Interviewer: The target is a transposase IS200-like domain-containing protein from Clostridia: MARKKRVWYPGAVYHIVSRGNRKCHLFQDRRDYSFYLDILRKVKDNCGFSLLSYCLMTNHIHLQIKTEEVEIWKLMHRINLFYAKYFNYKYDLVGHLFQGRYFSKLIEDNLYNLGVSRYIHLNPVTASIVSRAELYSKSSYTVYLGIKENSLVNEKIILSYFDNNRYLYRKYVELEEINKKLDRDIKLECEL

The starting minibinder is: MSEEKKRLKRALDRAIDDIAEVRRTQKPPRTREERREEHRQTKRLIRTLLPAIFDLEDYDRRNR

Predicted starting complex, target first:
């Protein structure tokens, strides 16, 4: 269970990283990925939140969540509990799938929020899983590029800073000079 | 590197450095007016960054 931030409020945006215990795989086949997204949709429908960005890596998960009336820890408890029950049942496992304390950072300004969306979408490239971010189907980047539609993802908040122009957002994400100068602090924070 | 490319890279570097400085020094907004000003400031920074990116890319395309 993540520690509660003192300064939660409705509309607060968070960068969340959930990790498997002992770096175990959280996803073993395509149905595992789709089931996790189904859980996100179920919790969104029942509790309310906006999913700005996501990336599902084999052993960890990045989420960028704008909360509504339900606090982040309640959302994450339900999400992780539902998925852990599914995964343990499917693979005949016992015990805790996720590390008990997920990374949680309150995002308090717009420029940091843009940086987090960029960092999340570039994660498969920085992890050397794909050569280009659009090649990774298990992130929200293809929704941002307009290649895929997914009502689970609210890309409009971030795109509003780019005049709703997906090409401009792509340029912001994919410029290597920005990677070197702007995202280092985000990487260091969530890898503690 | 040509003088034109040096100039274009300096403009890009300044735009990136401006974003980094604002991220480092900006205080979280507390009022609706402060949120509106943050929104405008963020848009201004992005609108400076994107042309600097395009100008350098255009130069590189002309000179390959």

Designer: All structures here are predicted, and every binding outcome is computed from them rather than measured.

Interviewer: In the binder's first helix, Arg23 lies against target Leu111 and Tyr112, hydrogen-bonds to the Leu182 backbone and forms a salt bridge with Asp185. What's the binding outcome of R23V?

Designer: A predicted reduction, so the start remains the incumbent. Valine reaches only Leu111. The lost contacts may matter, as may valine's branched shape, which suits helices poorly.

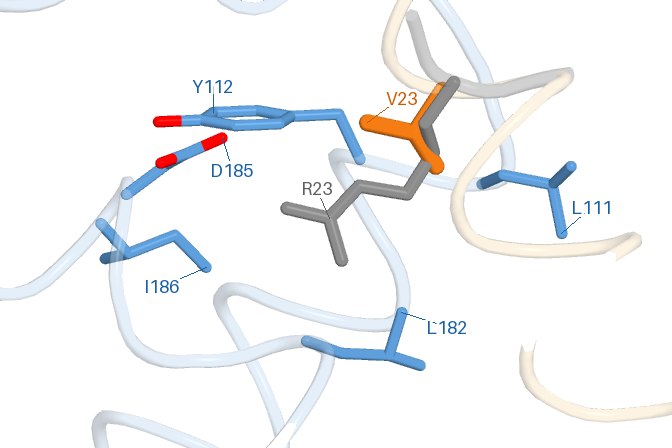
R23V is shown with the old side chain gray, the new one orange, and target Leu111, Tyr112, Leu182 and Asp185 blue. Throughout, dashed lines are the polar contacts of just the one model drawn; the text counts only contacts that most of the models share.

Interviewer: Does replacing that arginine with glutamine, R23Q, gain or lose affinity?

Designer: Neither; predicted affinity is conserved, and arginine stays. Glutamine also touches only target Leu111, so the salt bridge looks dispensable, and valine's problem is more likely its shape.

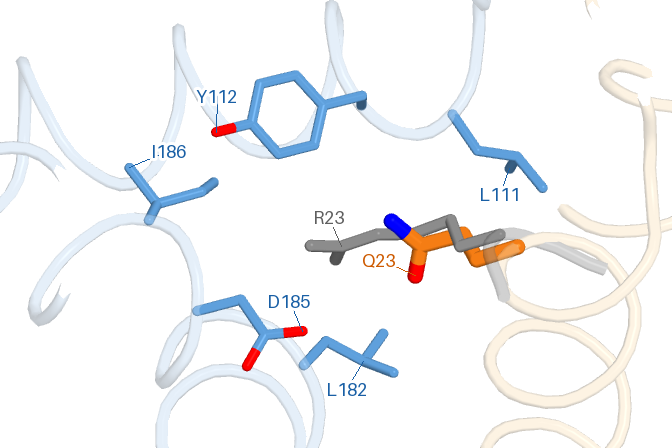
R23Q is shown with target Leu111, Tyr112, Leu182 and Asp185.

Interviewer: Does histidine at the same site, R23H, raise binding?

Designer: It doesn't; it lowers predicted binding and is dropped. Histidine keeps target Leu111 and Tyr112 but loses the polar links. Glutamine loses those too, so the contacts don't explain the difference.

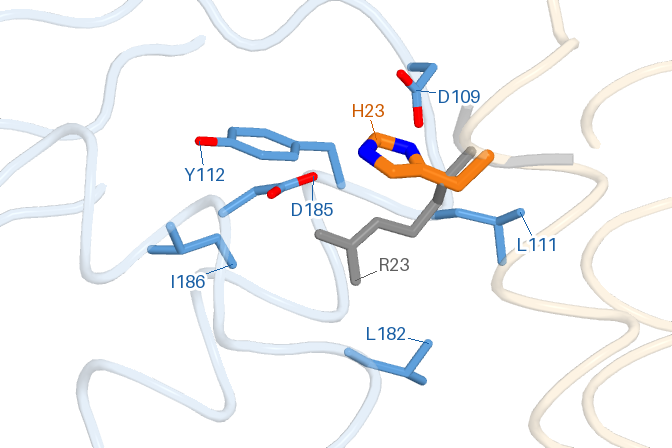
R23H is shown with target Leu111, Tyr112, Leu182 and Asp185.

Interviewer: Binder Leu12, in the first helix, rests on target Leu175. What comes of L12V?

Designer: No meaningful shift in the prediction, so leucine stays. The shorter valine makes no consistent contact with the target, which suggests this patch contributes little.

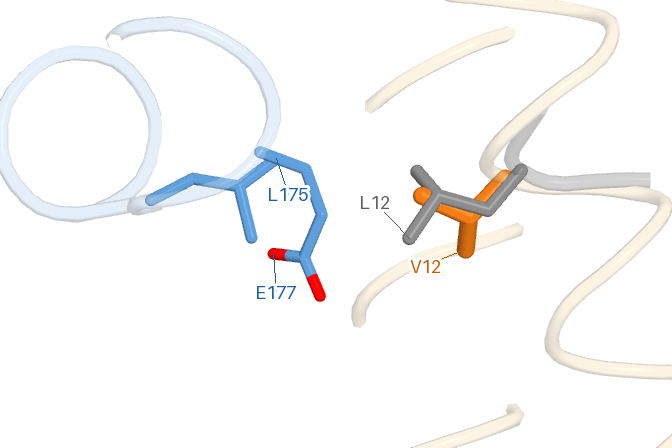
L12V is shown with target Leu175 and Glu177.

Interviewer: In the binder's second helix, Thr42 sits against target Asn110, Leu111 and Tyr161. Does the T42Y mutant gain or lose affinity?

Designer: It loses a great deal of predicted affinity and is discarded. The mutant can't be placed reliably on the target, so its contacts are uncertain. An aromatic ring is probably too large for the space threonine fills.

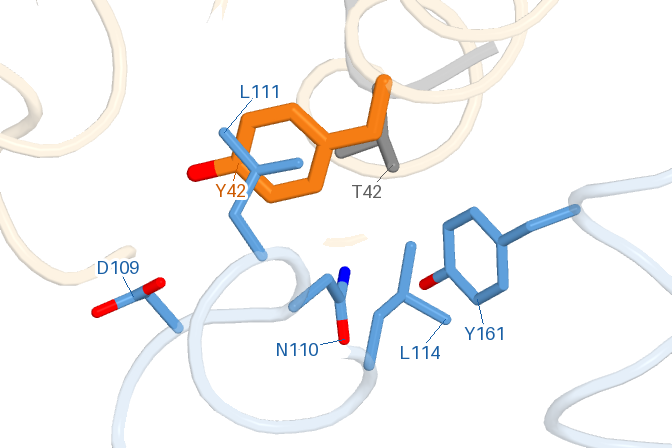
T42Y is shown with target Asn110, Leu111, Leu114 and Tyr161.

Interviewer: Further along that helix, Phe54 lies across target Tyr167, Leu168 and Lys171. Does F54L raise binding?

Designer: It does in the prediction, and this mutant becomes the incumbent. Leucine only grazes those residues, while binder Leu50 gains target Phe162 and binder Leu49 loses target Ile178. Removing the ring may let the helix settle more comfortably on this hydrophobic surface.

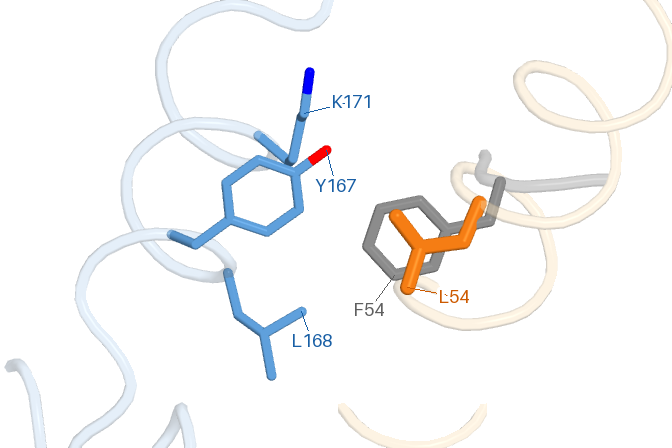
F54L is shown with target Tyr167, Leu168 and Lys171.

Interviewer: With F54L in place, binder Arg23 touches target Leu111 and Leu182, bonds to the latter's backbone, and pairs with Asp183 and Asp185. What's the outcome of R23H now?

Designer: No meaningful predicted shift, so arginine stays. Histidine touches target Leu111 and Tyr112. Elsewhere, binder Lys9 and Asp13 gain salt bridges to target Glu177 and Lys181, respectively, which may compensate. A substitution's cost can depend on the rest of the sequence.

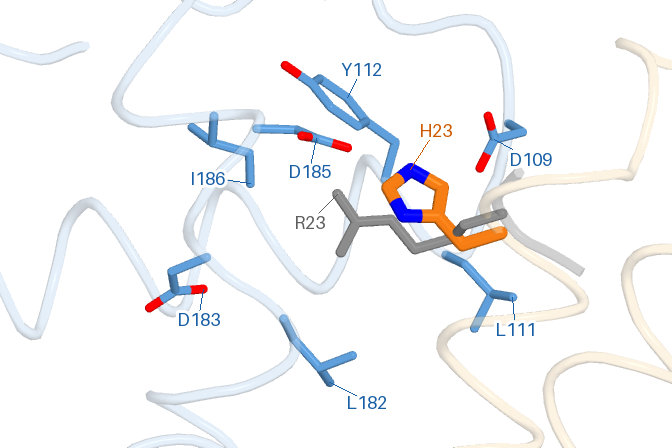
R23H is shown with target Leu111, Tyr112, Leu182, Asp183 and Asp185.

Interviewer: Binder Ile19, in the first helix, nestles against target Leu111 and Leu182. Does I19Y gain or lose affinity?

Designer: It loses predicted affinity and is set aside. Tyrosine keeps both leucines and adds packing and a hydrogen bond with target Tyr172. However, binder Ile16 loses target Glu177, and binder Gln26 loses target Asp109. The added bulk may disturb the surrounding fit more than a new bond can repay.

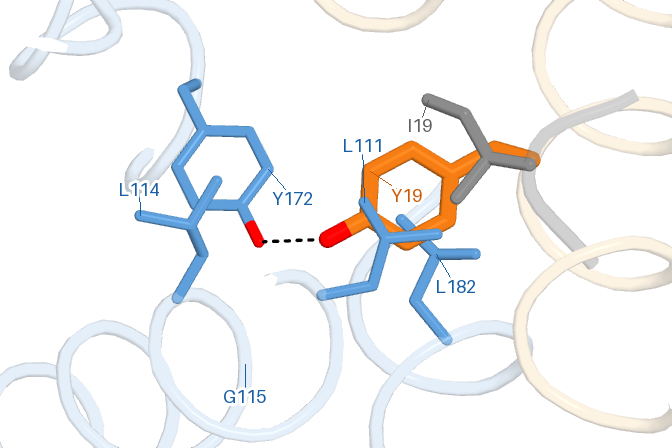
I19Y is shown with target Leu111, Tyr172 and Leu182.

Interviewer: Binder Leu50, in the second helix, meets target Phe162 and Leu168. Does L50V raise binding?

Designer: It doesn't; predicted binding is flat, and leucine stays. Valine reaches both partners, so a smaller hydrophobic side chain seems sufficient.

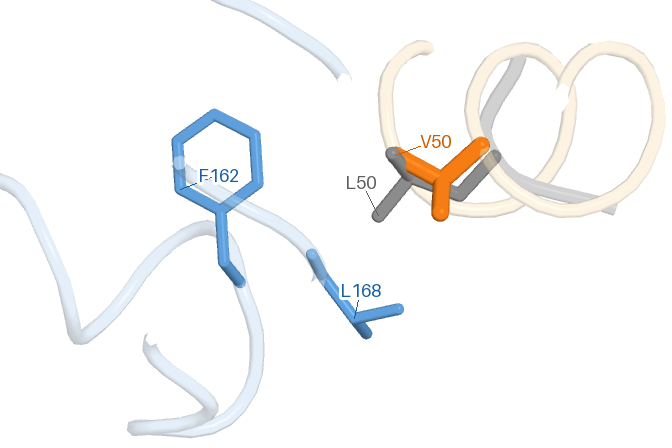
L50V is shown with target Phe162 and Leu168.

Interviewer: Its neighbour Pro51 has no lasting contact with the target. What's the binding outcome of P51A?

Designer: A predicted improvement, carried forward alongside F54L. Alanine makes no lasting contact either, but binder Arg23 gains target Tyr112 and binder Ile46 gains target Tyr172. Proline cannot donate a backbone hydrogen bond, so alanine plausibly makes a more regular helix that presents its side chains better.

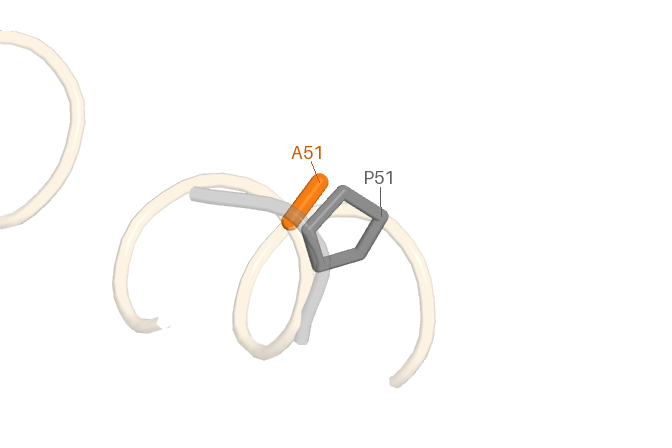
P51A is shown with no target residue near enough to draw.

Interviewer: Binder Lys43, also in the second helix, leans on target Tyr161. Does K43R gain or lose affinity against the incumbent?

Designer: Neither; computed affinity holds, and lysine stays. Arginine leans on the same tyrosine, so one long, positive side chain apparently serves as well as the other.

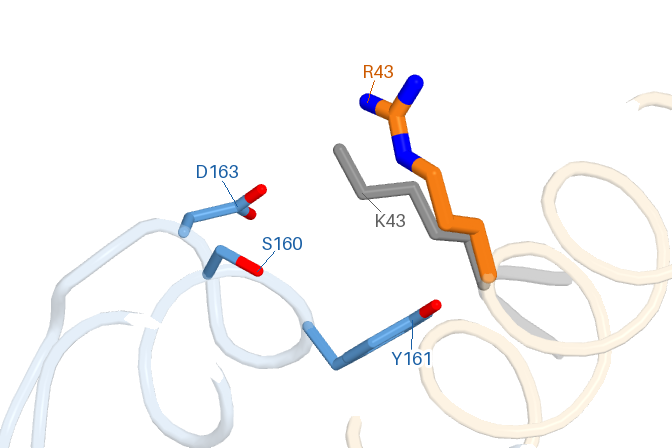
K43R is shown with target Ser160, Tyr161 and Asp163.

Interviewer: Earlier in that helix, Glu38 touches target Asp109 and Asn110 and hydrogen-bonds to the Asn110 backbone, with its negative charge close to that of Asp109. Does E38D raise binding?

Designer: It does, by prediction, and the substitution joins the incumbent. Aspartate keeps those contacts and adds a hydrogen bond to the Asn110 side chain. The like charges remain close, so the likely benefit is better bonding geometry from the shorter side chain.

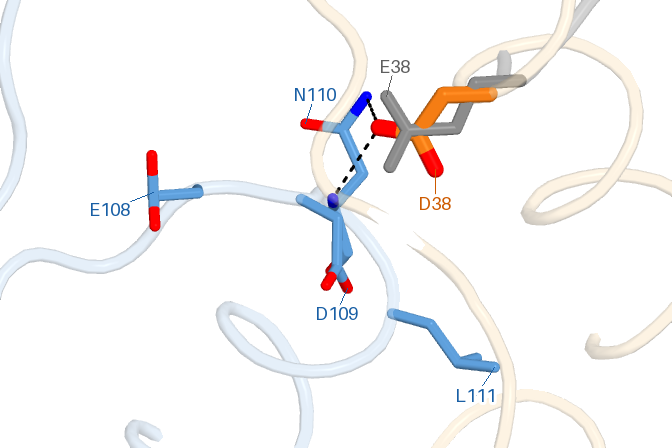
E38D is shown with target Glu108, Asp109, Asn110 and Leu111.

Interviewer: Binder Lys43 still rests on target Tyr161. What does K43R do in this background?

Designer: Again, no meaningful predicted shift, and it isn't kept. Arginine preserves the tyrosine contact without finding a new partner, which is probably why it adds nothing.

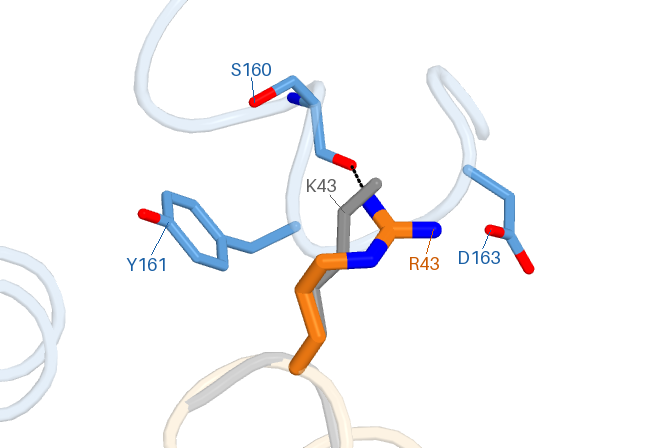
K43R is shown beside target Ser160, Tyr161 and Asp163.

Interviewer: Binder Arg23 now touches target Leu111 and Leu182, bonds to the Leu182 backbone and pairs with Asp185. Does R23K gain or lose affinity?

Designer: Neither; modelled affinity is conserved, and the incumbent stands. Lysine keeps Leu111 and the backbone bond but pairs with target Asp183 instead, seemingly an even trade.

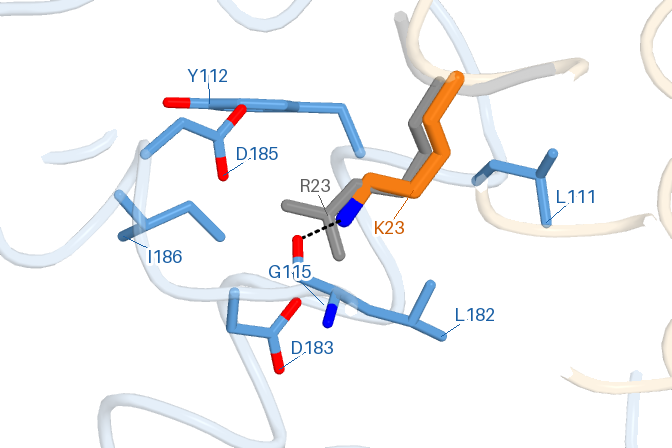
R23K is shown with target Leu111, Leu182, Asp183 and Asp185.

Interviewer: Back at binder Thr42, against target Asn110, Leu111 and Tyr161, does T42W raise binding?

Designer: It doesn't; predicted binding falls sharply, so threonine stays. Tryptophan touches the same residues, but binder Val22 loses target Leu111 and binder Pro28 loses target Glu108. As with tyrosine, size is the likely trouble, with the ring wedging nearby surfaces apart.

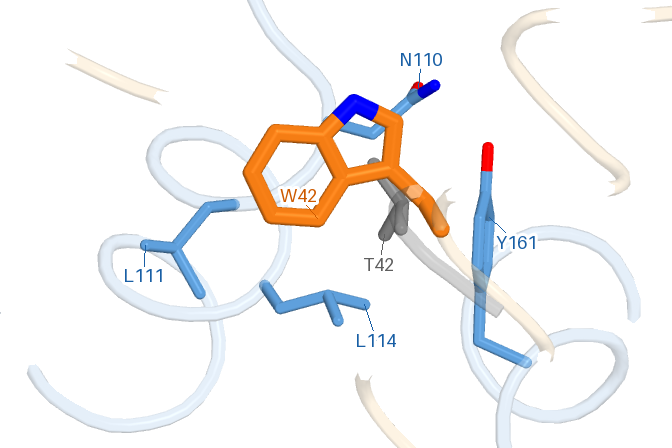
T42W is shown with target Asn110, Leu111, Leu114 and Tyr161.

Interviewer: Binder His39, in the second helix, lies against target Tyr161 and hydrogen-bonds to it. What's the outcome of H39Q?

Designer: No meaningful shift is predicted, and histidine stays. Glutamine keeps the packing without the hydrogen bond, suggesting that bond matters little.

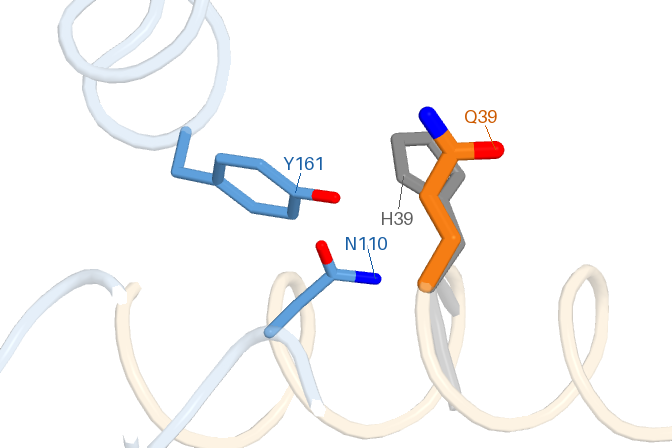
H39Q is shown with target Asn110 and Tyr161.

Interviewer: Which design comes out best overall?

Designer: E38D+P51A+F54L, which is predicted to bind far better than the start and has a confidently modelled interface: MSEEKKRLKRALDRAIDDIAEVRRTQKPPRTREERREDHRQTKRLIRTLLAAILDLEDYDRRNR

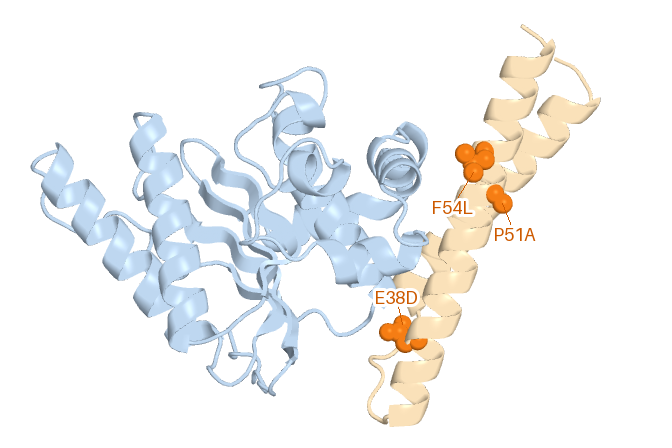
The final complex is shown with the target pale blue, the binder pale orange and the E38D+P51A+F54L side chains as orange spheres.

Interviewer: What does this target want from a binder?

Designer: The predictions favor two helices with a largely aliphatic binding face. In the first, binder Ile16, Ile19 and Val22 together cover target Leu111, Ile178 and Leu182. In the second, binder Ile46, Leu49 and Leu50 cover target Leu114, Phe162, Leu168 and Tyr172. Salt bridges join binder Asp17 to target Lys181 and binder Glu57 to target Lys171. Most of those positions go unvaried here, so their importance is inferred from contacts.

They also favor a small side chain such as threonine at binder position 42, aspartate at 38 to bond with target Asn110, leucine over phenylalanine at 54, and alanine over proline at 51. Position 23 accepts long, flexible polar residues: arginine, lysine or glutamine. There is latitude for valine at 12 or 50, glutamine at 39 and arginine at 43.

Interviewer: And what should a binder avoid?

Designer: The predictions weigh most heavily against large aromatics at position 42. They also disfavor tyrosine at 19 and valine at 23, where histidine is at best neutral.